# Fitting a minibinder to an actinomycete regulator

The site on this putative transcriptional regulator from Actinomycetes poses a mixed chemical problem. Exposed leucines and valines lie among hydroxyl groups, amides and positive charges, so a partner has to contend with greasy and water-loving groups side by side.

Target sequence: MTPRRADDDASTLIHCRLGELLAERGMTLTHLSEQVGVSLVNLSVLKNDRAKAIRFSTLAAICDALECDVGDLLTRSEQPARPE

Starting minibinder, 76 residues: SEEEEEEDEEMREEYEEIAKDLIEEFKKELGANDSGDIYEILMEKLREALEGFEDTPAFKAGILAAAEAILKKMQQ

Computed backbone of the complex, before any changes:
Amino acid sequence: MTPRRADDDASTLIHCRLGELLAERGMTLTHLSEQVGVSLVNLSVLKNDRAKAIRFSTLAAICDALECDVGDLLTRSEQPARPE
Amino acid sequence: SEEEEEEDEEMREEYEEIAKDLIEEFKKELGANDSGDIYEILMEKLREALEGFEDTPAFKAGILAAAEAILKKMQQ
Repeated sequence: MTPRRADDDASTLIHCRLGELLAERGMTLTHLSEQVGVSLVNLSVLKNDRAKAIRFSTLAAICDALECDVGDLLTRSEQPARPE
Repeated sequence: SEEEEEEDEEMREEYEEIAKDLIEEFKKELGANDSGDIYEILMEKLREALEGFEDTPAFKAGILAAAEAILKKMQQ
């Protein structure tokens, strides 16, 4: 039996703090979508930790709009690798 | 079959969360219109948003189905 990976029934390996940052800024998803030029669907997917990929240009635009660094927006979930 | 039910439920929760976000944002744009037209207006906005989104037809259909269920319950 293969060992279960964290992404089988746990949270993603990367957590996005978009919802928290929007709340701190008093900004809506719609406002961010208009400012950055990214669809509401894409932002909602990202906000809910369901994104599989993000373009670097999108990432930079979001960080500019929220006045944050990438490390403020994306953080690693607690899952150490097993390289031995 | 329990594993299939758990996977289906988890996927539905994902669609529902995204659908709720979109519905809430579009409702803020509508202002004071709470007549019977609000259902059609919101569904049209959802279809337009998903048409521009690059993903599988199944993903888009799942979000639309979740949105329809949410909005129909709000009408009752």

Every structure and binding outcome here is a computer prediction, and none is measured. Each step makes substitutions in the current lead, the best binder so far.

## Isoleucine 18 to methionine

Binder Ile18, in helix 1, rests against target Val45. Does methionine raise, lower or preserve binding?

It lowers predicted binding, so isoleucine stays. Met18 still meets target Val45, but the hydrogen bonding to target Thr30 passes from binder Glu25 to Glu29. The longer side chain may nudge the helix out of place.

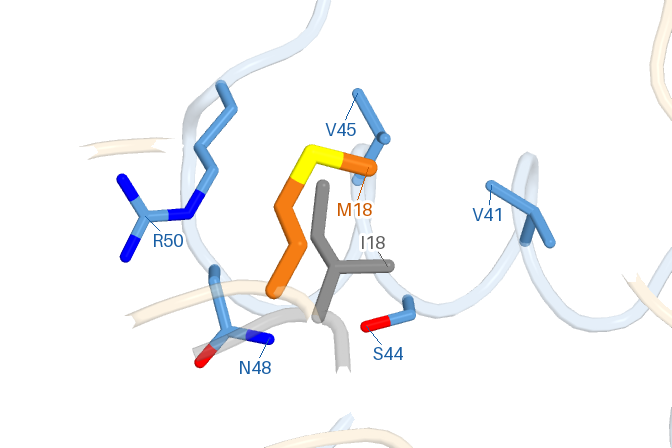
Isoleucine 18 to methionine, with the old side chain gray, the new one orange, and target residues including Ser44 and Val45 blue. In every panel, a dashed line is a polar contact in that particular model; only those that persist from model to model count as bonds in the text.

## Aspartate 55 to glutamine

Binder Asp55 sits in a loop with no lasting target contact. Is the glutamine variant worth pursuing?

Yes, it is predicted to bind better and becomes the current lead. Gln55 makes no stable contact either. Elsewhere, binder Glu17 gains contact with target Asn48, while binder Glu14 loses its salt bridge to target Arg50. These shifts do not clearly explain the gain.

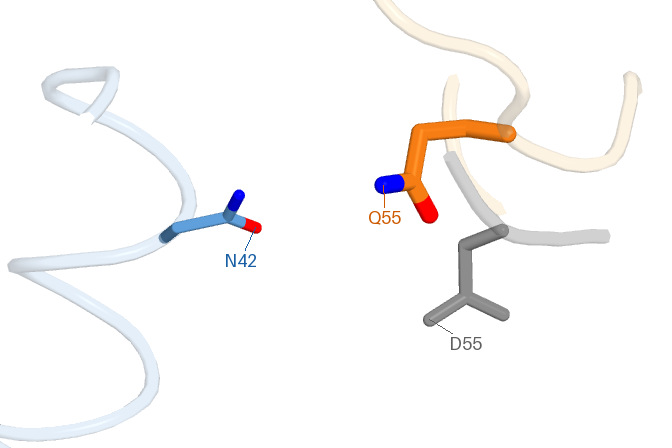
Aspartate 55 to glutamine, with target Asn42.

## Glutamate 17 to asparagine and lysine 20 to glutamate

In binder helix 1, Glu17 lies against target Asn48 and pairs with target Arg50, while Lys20 has no regular partner. Is this variant a stronger binder, a weaker one or unchanged?

It is modelled as weaker and is dropped. Asn17 only grazes target Asn48, and Glu20 finds no partner. The lost salt bridge is a plausible cause, though this step cannot separate the substitutions.

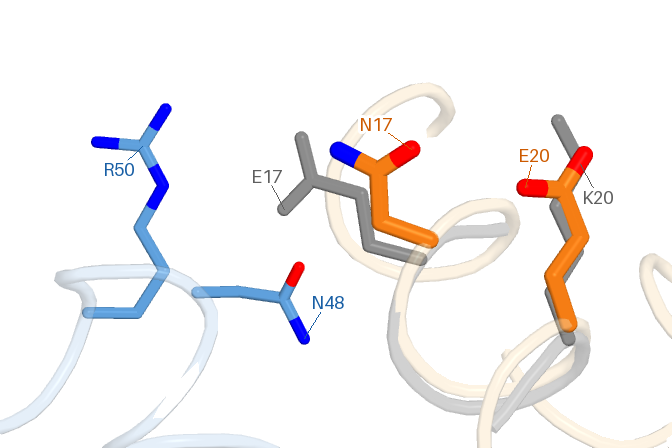
Glutamate 17 to asparagine and lysine 20 to glutamate, with target Asn48 and Arg50.

## Lysine 28 to isoleucine

Binder Lys28, in helix 1, just brushes target Thr28. Is the isoleucine variant likely to gain or lose affinity?

It is expected to lose affinity, so lysine stays. Ile28 holds no contact, and packing shifts elsewhere, with binder Phe59 leaving target Val41. So faint an original contact hardly explains the loss.

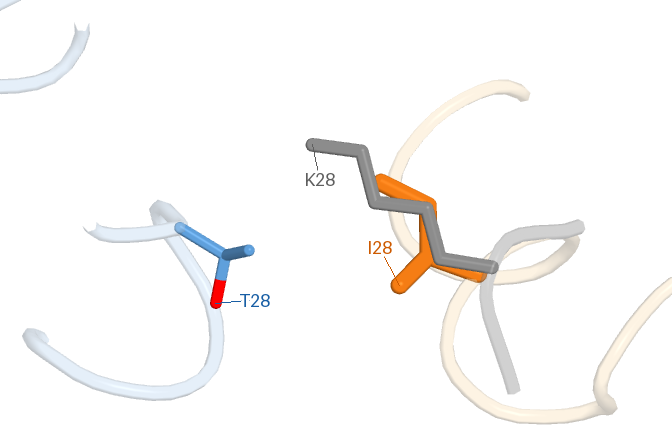
Lysine 28 to isoleucine, with target Thr28.

## Phenylalanine 53 to threonine

Binder Phe53, in the loop, covers target Ser39 and Val41. Does threonine raise, lower or preserve binding?

It roughly preserves predicted binding, and the current lead stands. Thr53 gives up target Ser39 but keeps Val41, suggesting that the ring is dispensable.

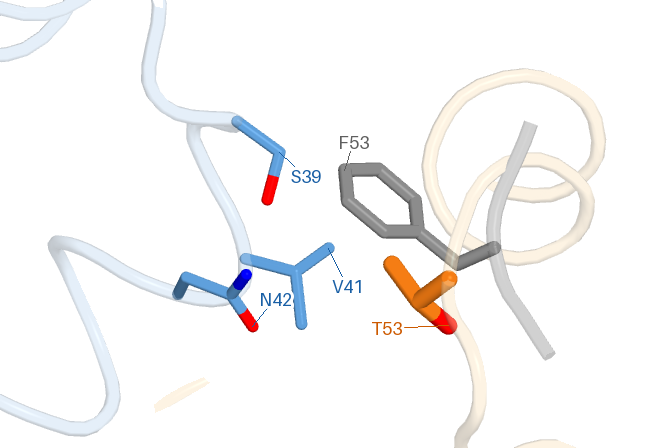
Phenylalanine 53 to threonine, with target Ser39, Val41 and Asn42.

## Glutamate 17 to asparagine

This step changes only binder Glu17, which touches target Asn48 and pairs with target Arg50. Is asparagine alone worth pursuing?

No, computed binding is worse, so glutamate stays. Asn17 only skims target Ser44 and Asn48. Shorter and neutral, it cannot form the salt bridge, which probably matters in this design.

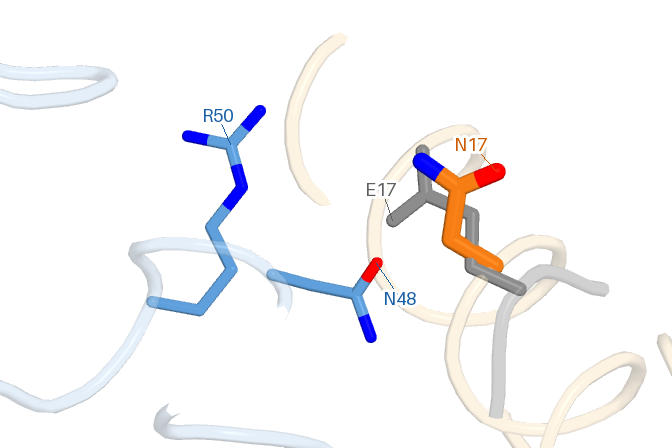
Glutamate 17 to asparagine, with target Asn48 and Arg50.

## Isoleucine 18 to valine and lysine 27 to leucine

In binder helix 1, Ile18 now touches target Ser44 and Val45, while Lys27 has no lasting contact. Does this pair make a stronger binder, a weaker one or no change?

The prediction is essentially no change, and the pair is set aside. Val18 keeps only target Ser44, and Leu27 stays unengaged. Position 18 appears to tolerate a smaller side chain.

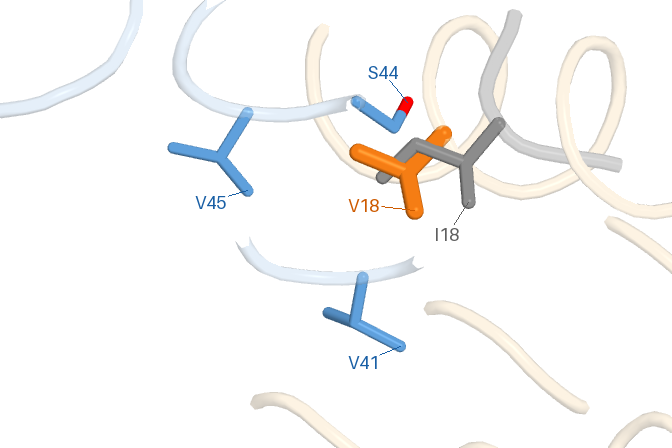
Isoleucine 18 to valine, with target Val41, Ser44 and Val45.

## Aspartate 21 to histidine and glutamine 55 to leucine

Binder Asp21, in helix 1, touches target Leu29, hydrogen bonds to target Ser44 and Asn48, and forms a salt bridge with target Lys47. Binder Gln55 has no stable contact. Is affinity likely to rise or fall?

It is predicted to fall sharply, and neither substitution is kept. The variant cannot be placed reliably on the target, so its contacts are unknown. Disrupting the carboxylate's polar network is the likelier cause, although Leu55 may contribute.

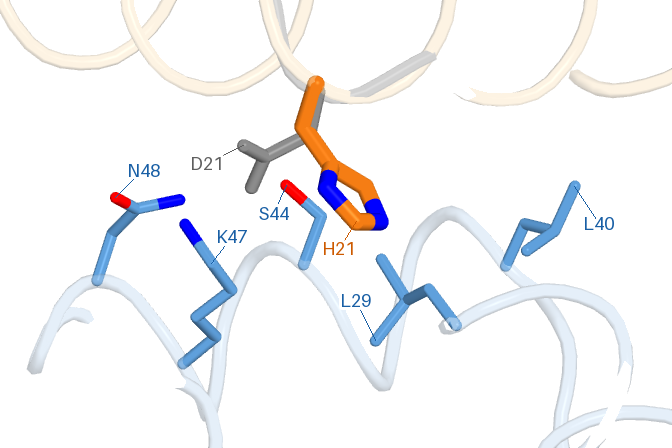
Aspartate 21 to histidine, overlaid on the earlier design's pose, with target Ser44, Lys47 and Asn48.

## Isoleucine 18 to valine and isoleucine 63 to valine

Binder Ile18 meets target Ser44 and Val45, while binder Ile63, in helix 3, has no regular target partner. Do the valines raise, lower or preserve binding?

They raise predicted binding, and both carry forward. Val18 touches target Ser44, and Val63 makes no lasting contact. Val18 brings no gain when paired with Leu27, which hints at an indirect effect of Val63, but the contacts offer no explanation.

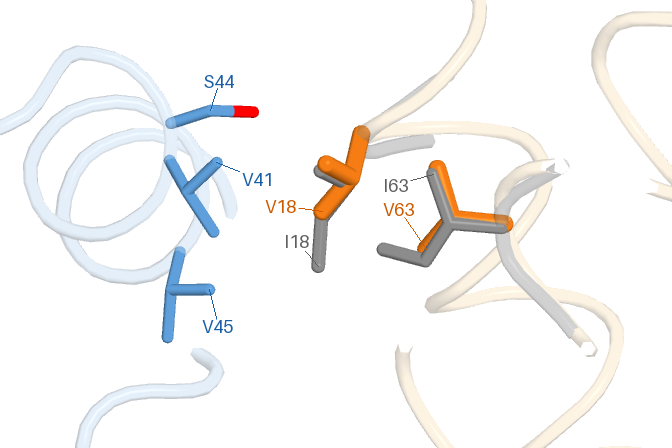
Isoleucines 18 and 63 to valine, with target Val41, Ser44 and Val45.

## Glutamate 25 to isoleucine and glutamate 54 to glutamine

Binder Glu25, in helix 1, hydrogen bonds to the backbone of target Leu29 and Thr30 and to that threonine's side chain. Binder Glu54, in the loop, hydrogen bonds to target Asn42. Is this variant worth pursuing?

No, it is predicted to bind far worse and is discarded. Ile25 merely rests on target Leu29, and Gln54 hardly reaches target Asn42. Lost hydrogen bonds at either position could be responsible.

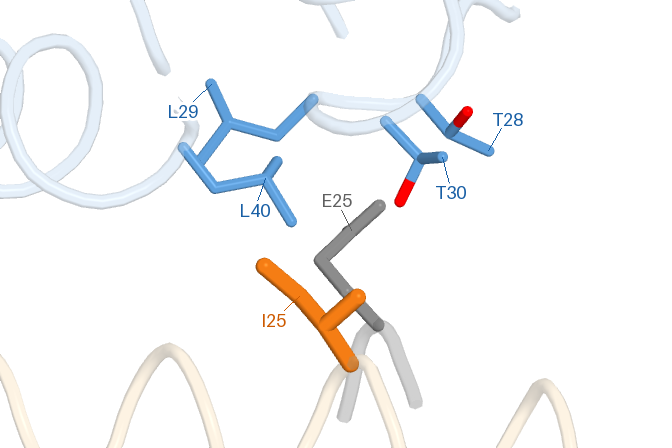
Glutamate 25 to isoleucine, with target Leu29, Thr30 and Leu40.

## Glutamate 14 to phenylalanine and glutamate 17 to asparagine

In binder helix 1, Glu14 now leans on target Arg50 and Glu17 on target Asn48, neither forming a salt bridge. Is the variant stronger, weaker or unchanged?

It is modelled as a stronger binder and becomes the current lead. Phe14 spreads across target Val45, Asn48 and Arg50, while Asn17 only grazes the surface. The ring's broad packing plausibly helps, and Glu17 has no salt bridge left to lose, but neither effect is isolated.

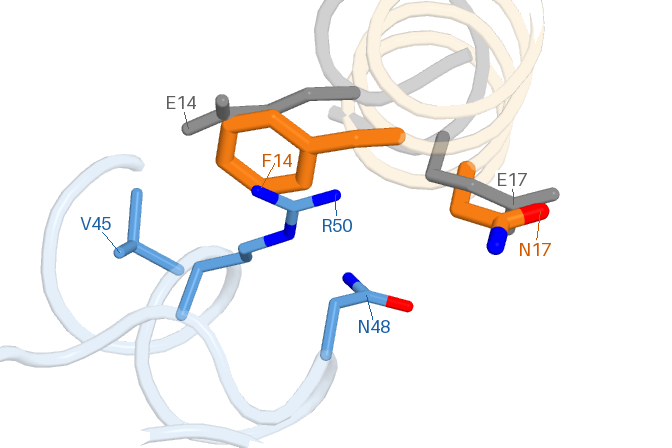
Glutamate 14 to phenylalanine and glutamate 17 to asparagine, with target Val45, Asn48 and Arg50.

## Leucine 22 to arginine

Binder Leu22, in helix 1, nestles against target Leu40 and Val41. Is the arginine variant likely to gain or lose affinity?

A large loss is expected, so leucine stays. No trustworthy bound arrangement emerges. A long, charged side chain probably fits poorly against this nonpolar patch.

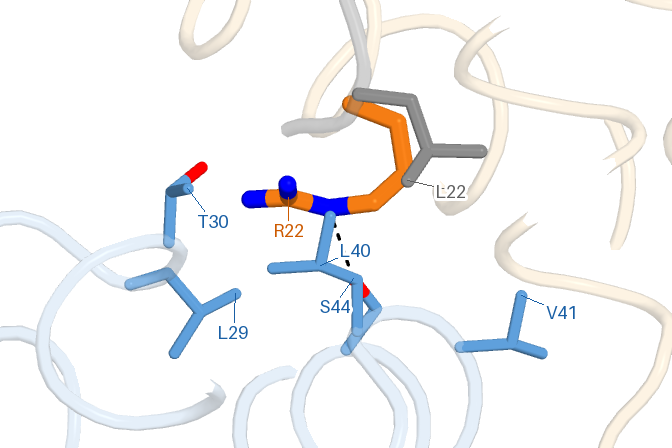
Leucine 22 to arginine, with target residues including Leu40 and Val41.

## Phenylalanine 53 to threonine, revisited

Binder Phe53 now contacts target Val41 and Asn42. Does threonine raise, lower or preserve binding in this setting?

It raises predicted binding and is kept. Thr53 holds on to target Val41, and binder Gln55 gains a hydrogen bond to target Asn42. The smaller residue may make room for that bond. Since the same substitution is neutral earlier, its benefit seems to depend on the surrounding sequence.

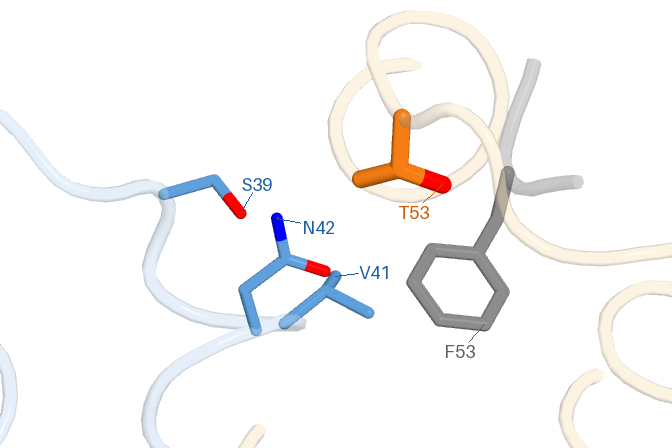
Phenylalanine 53 to threonine, with target Ser39, Val41 and Asn42.

## Glutamate 7 to leucine and glutamate 25 to valine

Binder Glu7, early in helix 1, has no lasting target contact. Binder Glu25 lies against target Leu29 and Leu40 and hydrogen bonds to target Thr30. Is this pair worth pursuing?

No, computed binding is worse, and the pair is dropped. Leu7 stays unengaged, and Val25 keeps only target Leu40. As with isoleucine here, missing hydrogen bonds are the likely cost, though position 25 is never changed alone.

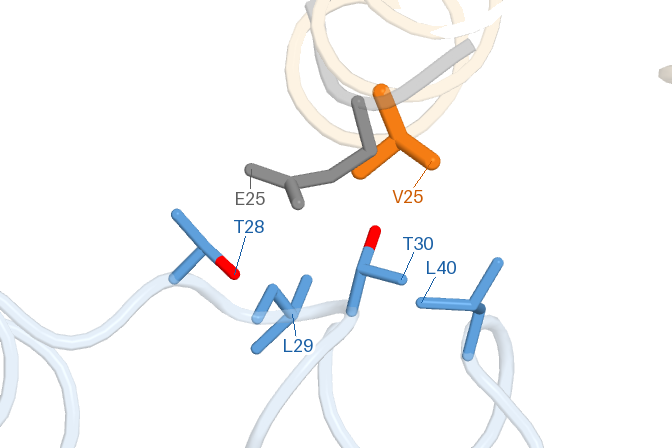
Glutamate 25 to valine, with target Leu29, Thr30 and Leu40.

## Glutamate 7 to lysine and lysine 28 to glutamate

Binder Glu7 has no regular target partner, and binder Lys28 lightly brushes target Thr28. Does swapping their charges give a stronger binder, a weaker one or no change?

It gives a far weaker predicted binder, so the current lead stands. Neither new residue holds a contact, yet the binder shifts. Its Phe14 leaves target Val45 and Asn48, and its Asp21 loses the hydrogen bond to target Ser44 while pairing with target Arg50. Altered charge along the helix may favor this displacement.

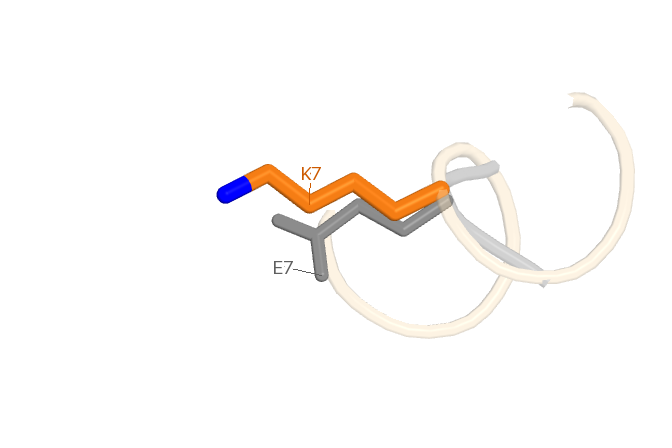
Glutamate 7 to lysine, with the old binder overlaid on the variant's pose and no target residue near enough to draw.

## Leucine 22 to glutamate

Binder Leu22 still sits against target Leu40 and Val41. Is the glutamate variant likely to gain or lose affinity?

It is predicted to lose a great deal, and leucine remains. Glu22 keeps those contacts and even hydrogen bonds to the backbone of target Val41. As with arginine, the cost of stripping water from a charge probably outweighs what it gains.

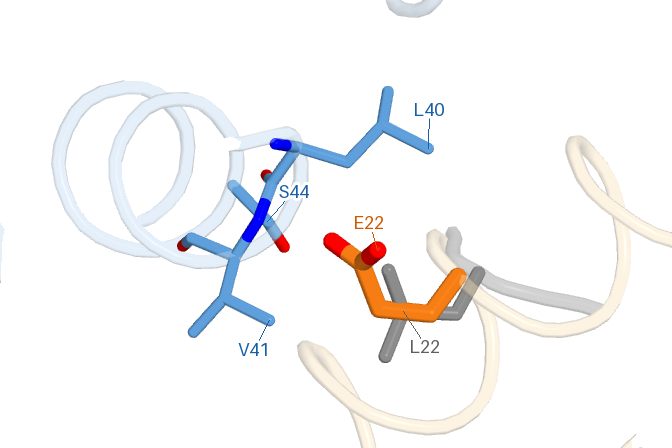
Leucine 22 to glutamate, with target Leu40, Val41 and Ser44.

## The resulting design and what the target wants

The best design carries Phe14, Asn17, Val18, Thr53, Gln55 and Val63. It is predicted to bind far better than the start, with a confidently modelled interface.

Final sequence: SEEEEEEDEEMREFYENVAKDLIEEFKKELGANDSGDIYEILMEKLREALEGTEQTPAFKAGVLAAAEAILKKMQQ

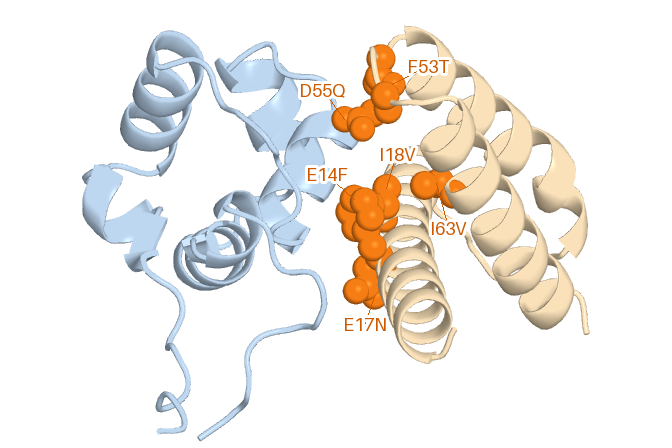
The final complex, with the target pale blue, the binder pale orange and the substituted side chains as orange spheres.

The predictions favor a first helix that matches each patch of the target. Binder Asp21 supplies a compact carboxylate for target Ser44, Lys47 and Asn48, and binder Glu25 a longer one for target Thr30. Binder Leu22, supported by Phe26, Leu50 and Phe59, provides nonpolar cover for the target's Leu40, Val41 and Val45 patch. An aromatic ring at binder position 14 appears to suit target Val45, Asn48 and Arg50. In the final binder's loop, a small Thr53 meets target Val41 while the amide of Gln55 reaches target Asn42.

The predictions disfavor either charge at binder position 22, methionine at 18 and isoleucine at 28. Variants that replace the acid at 21 or 25, or swap the charges at 7 and 28, also fare poorly. Positions 17 and 53 appear to depend on context, so they deserve a fresh look whenever the rest of the binder changes.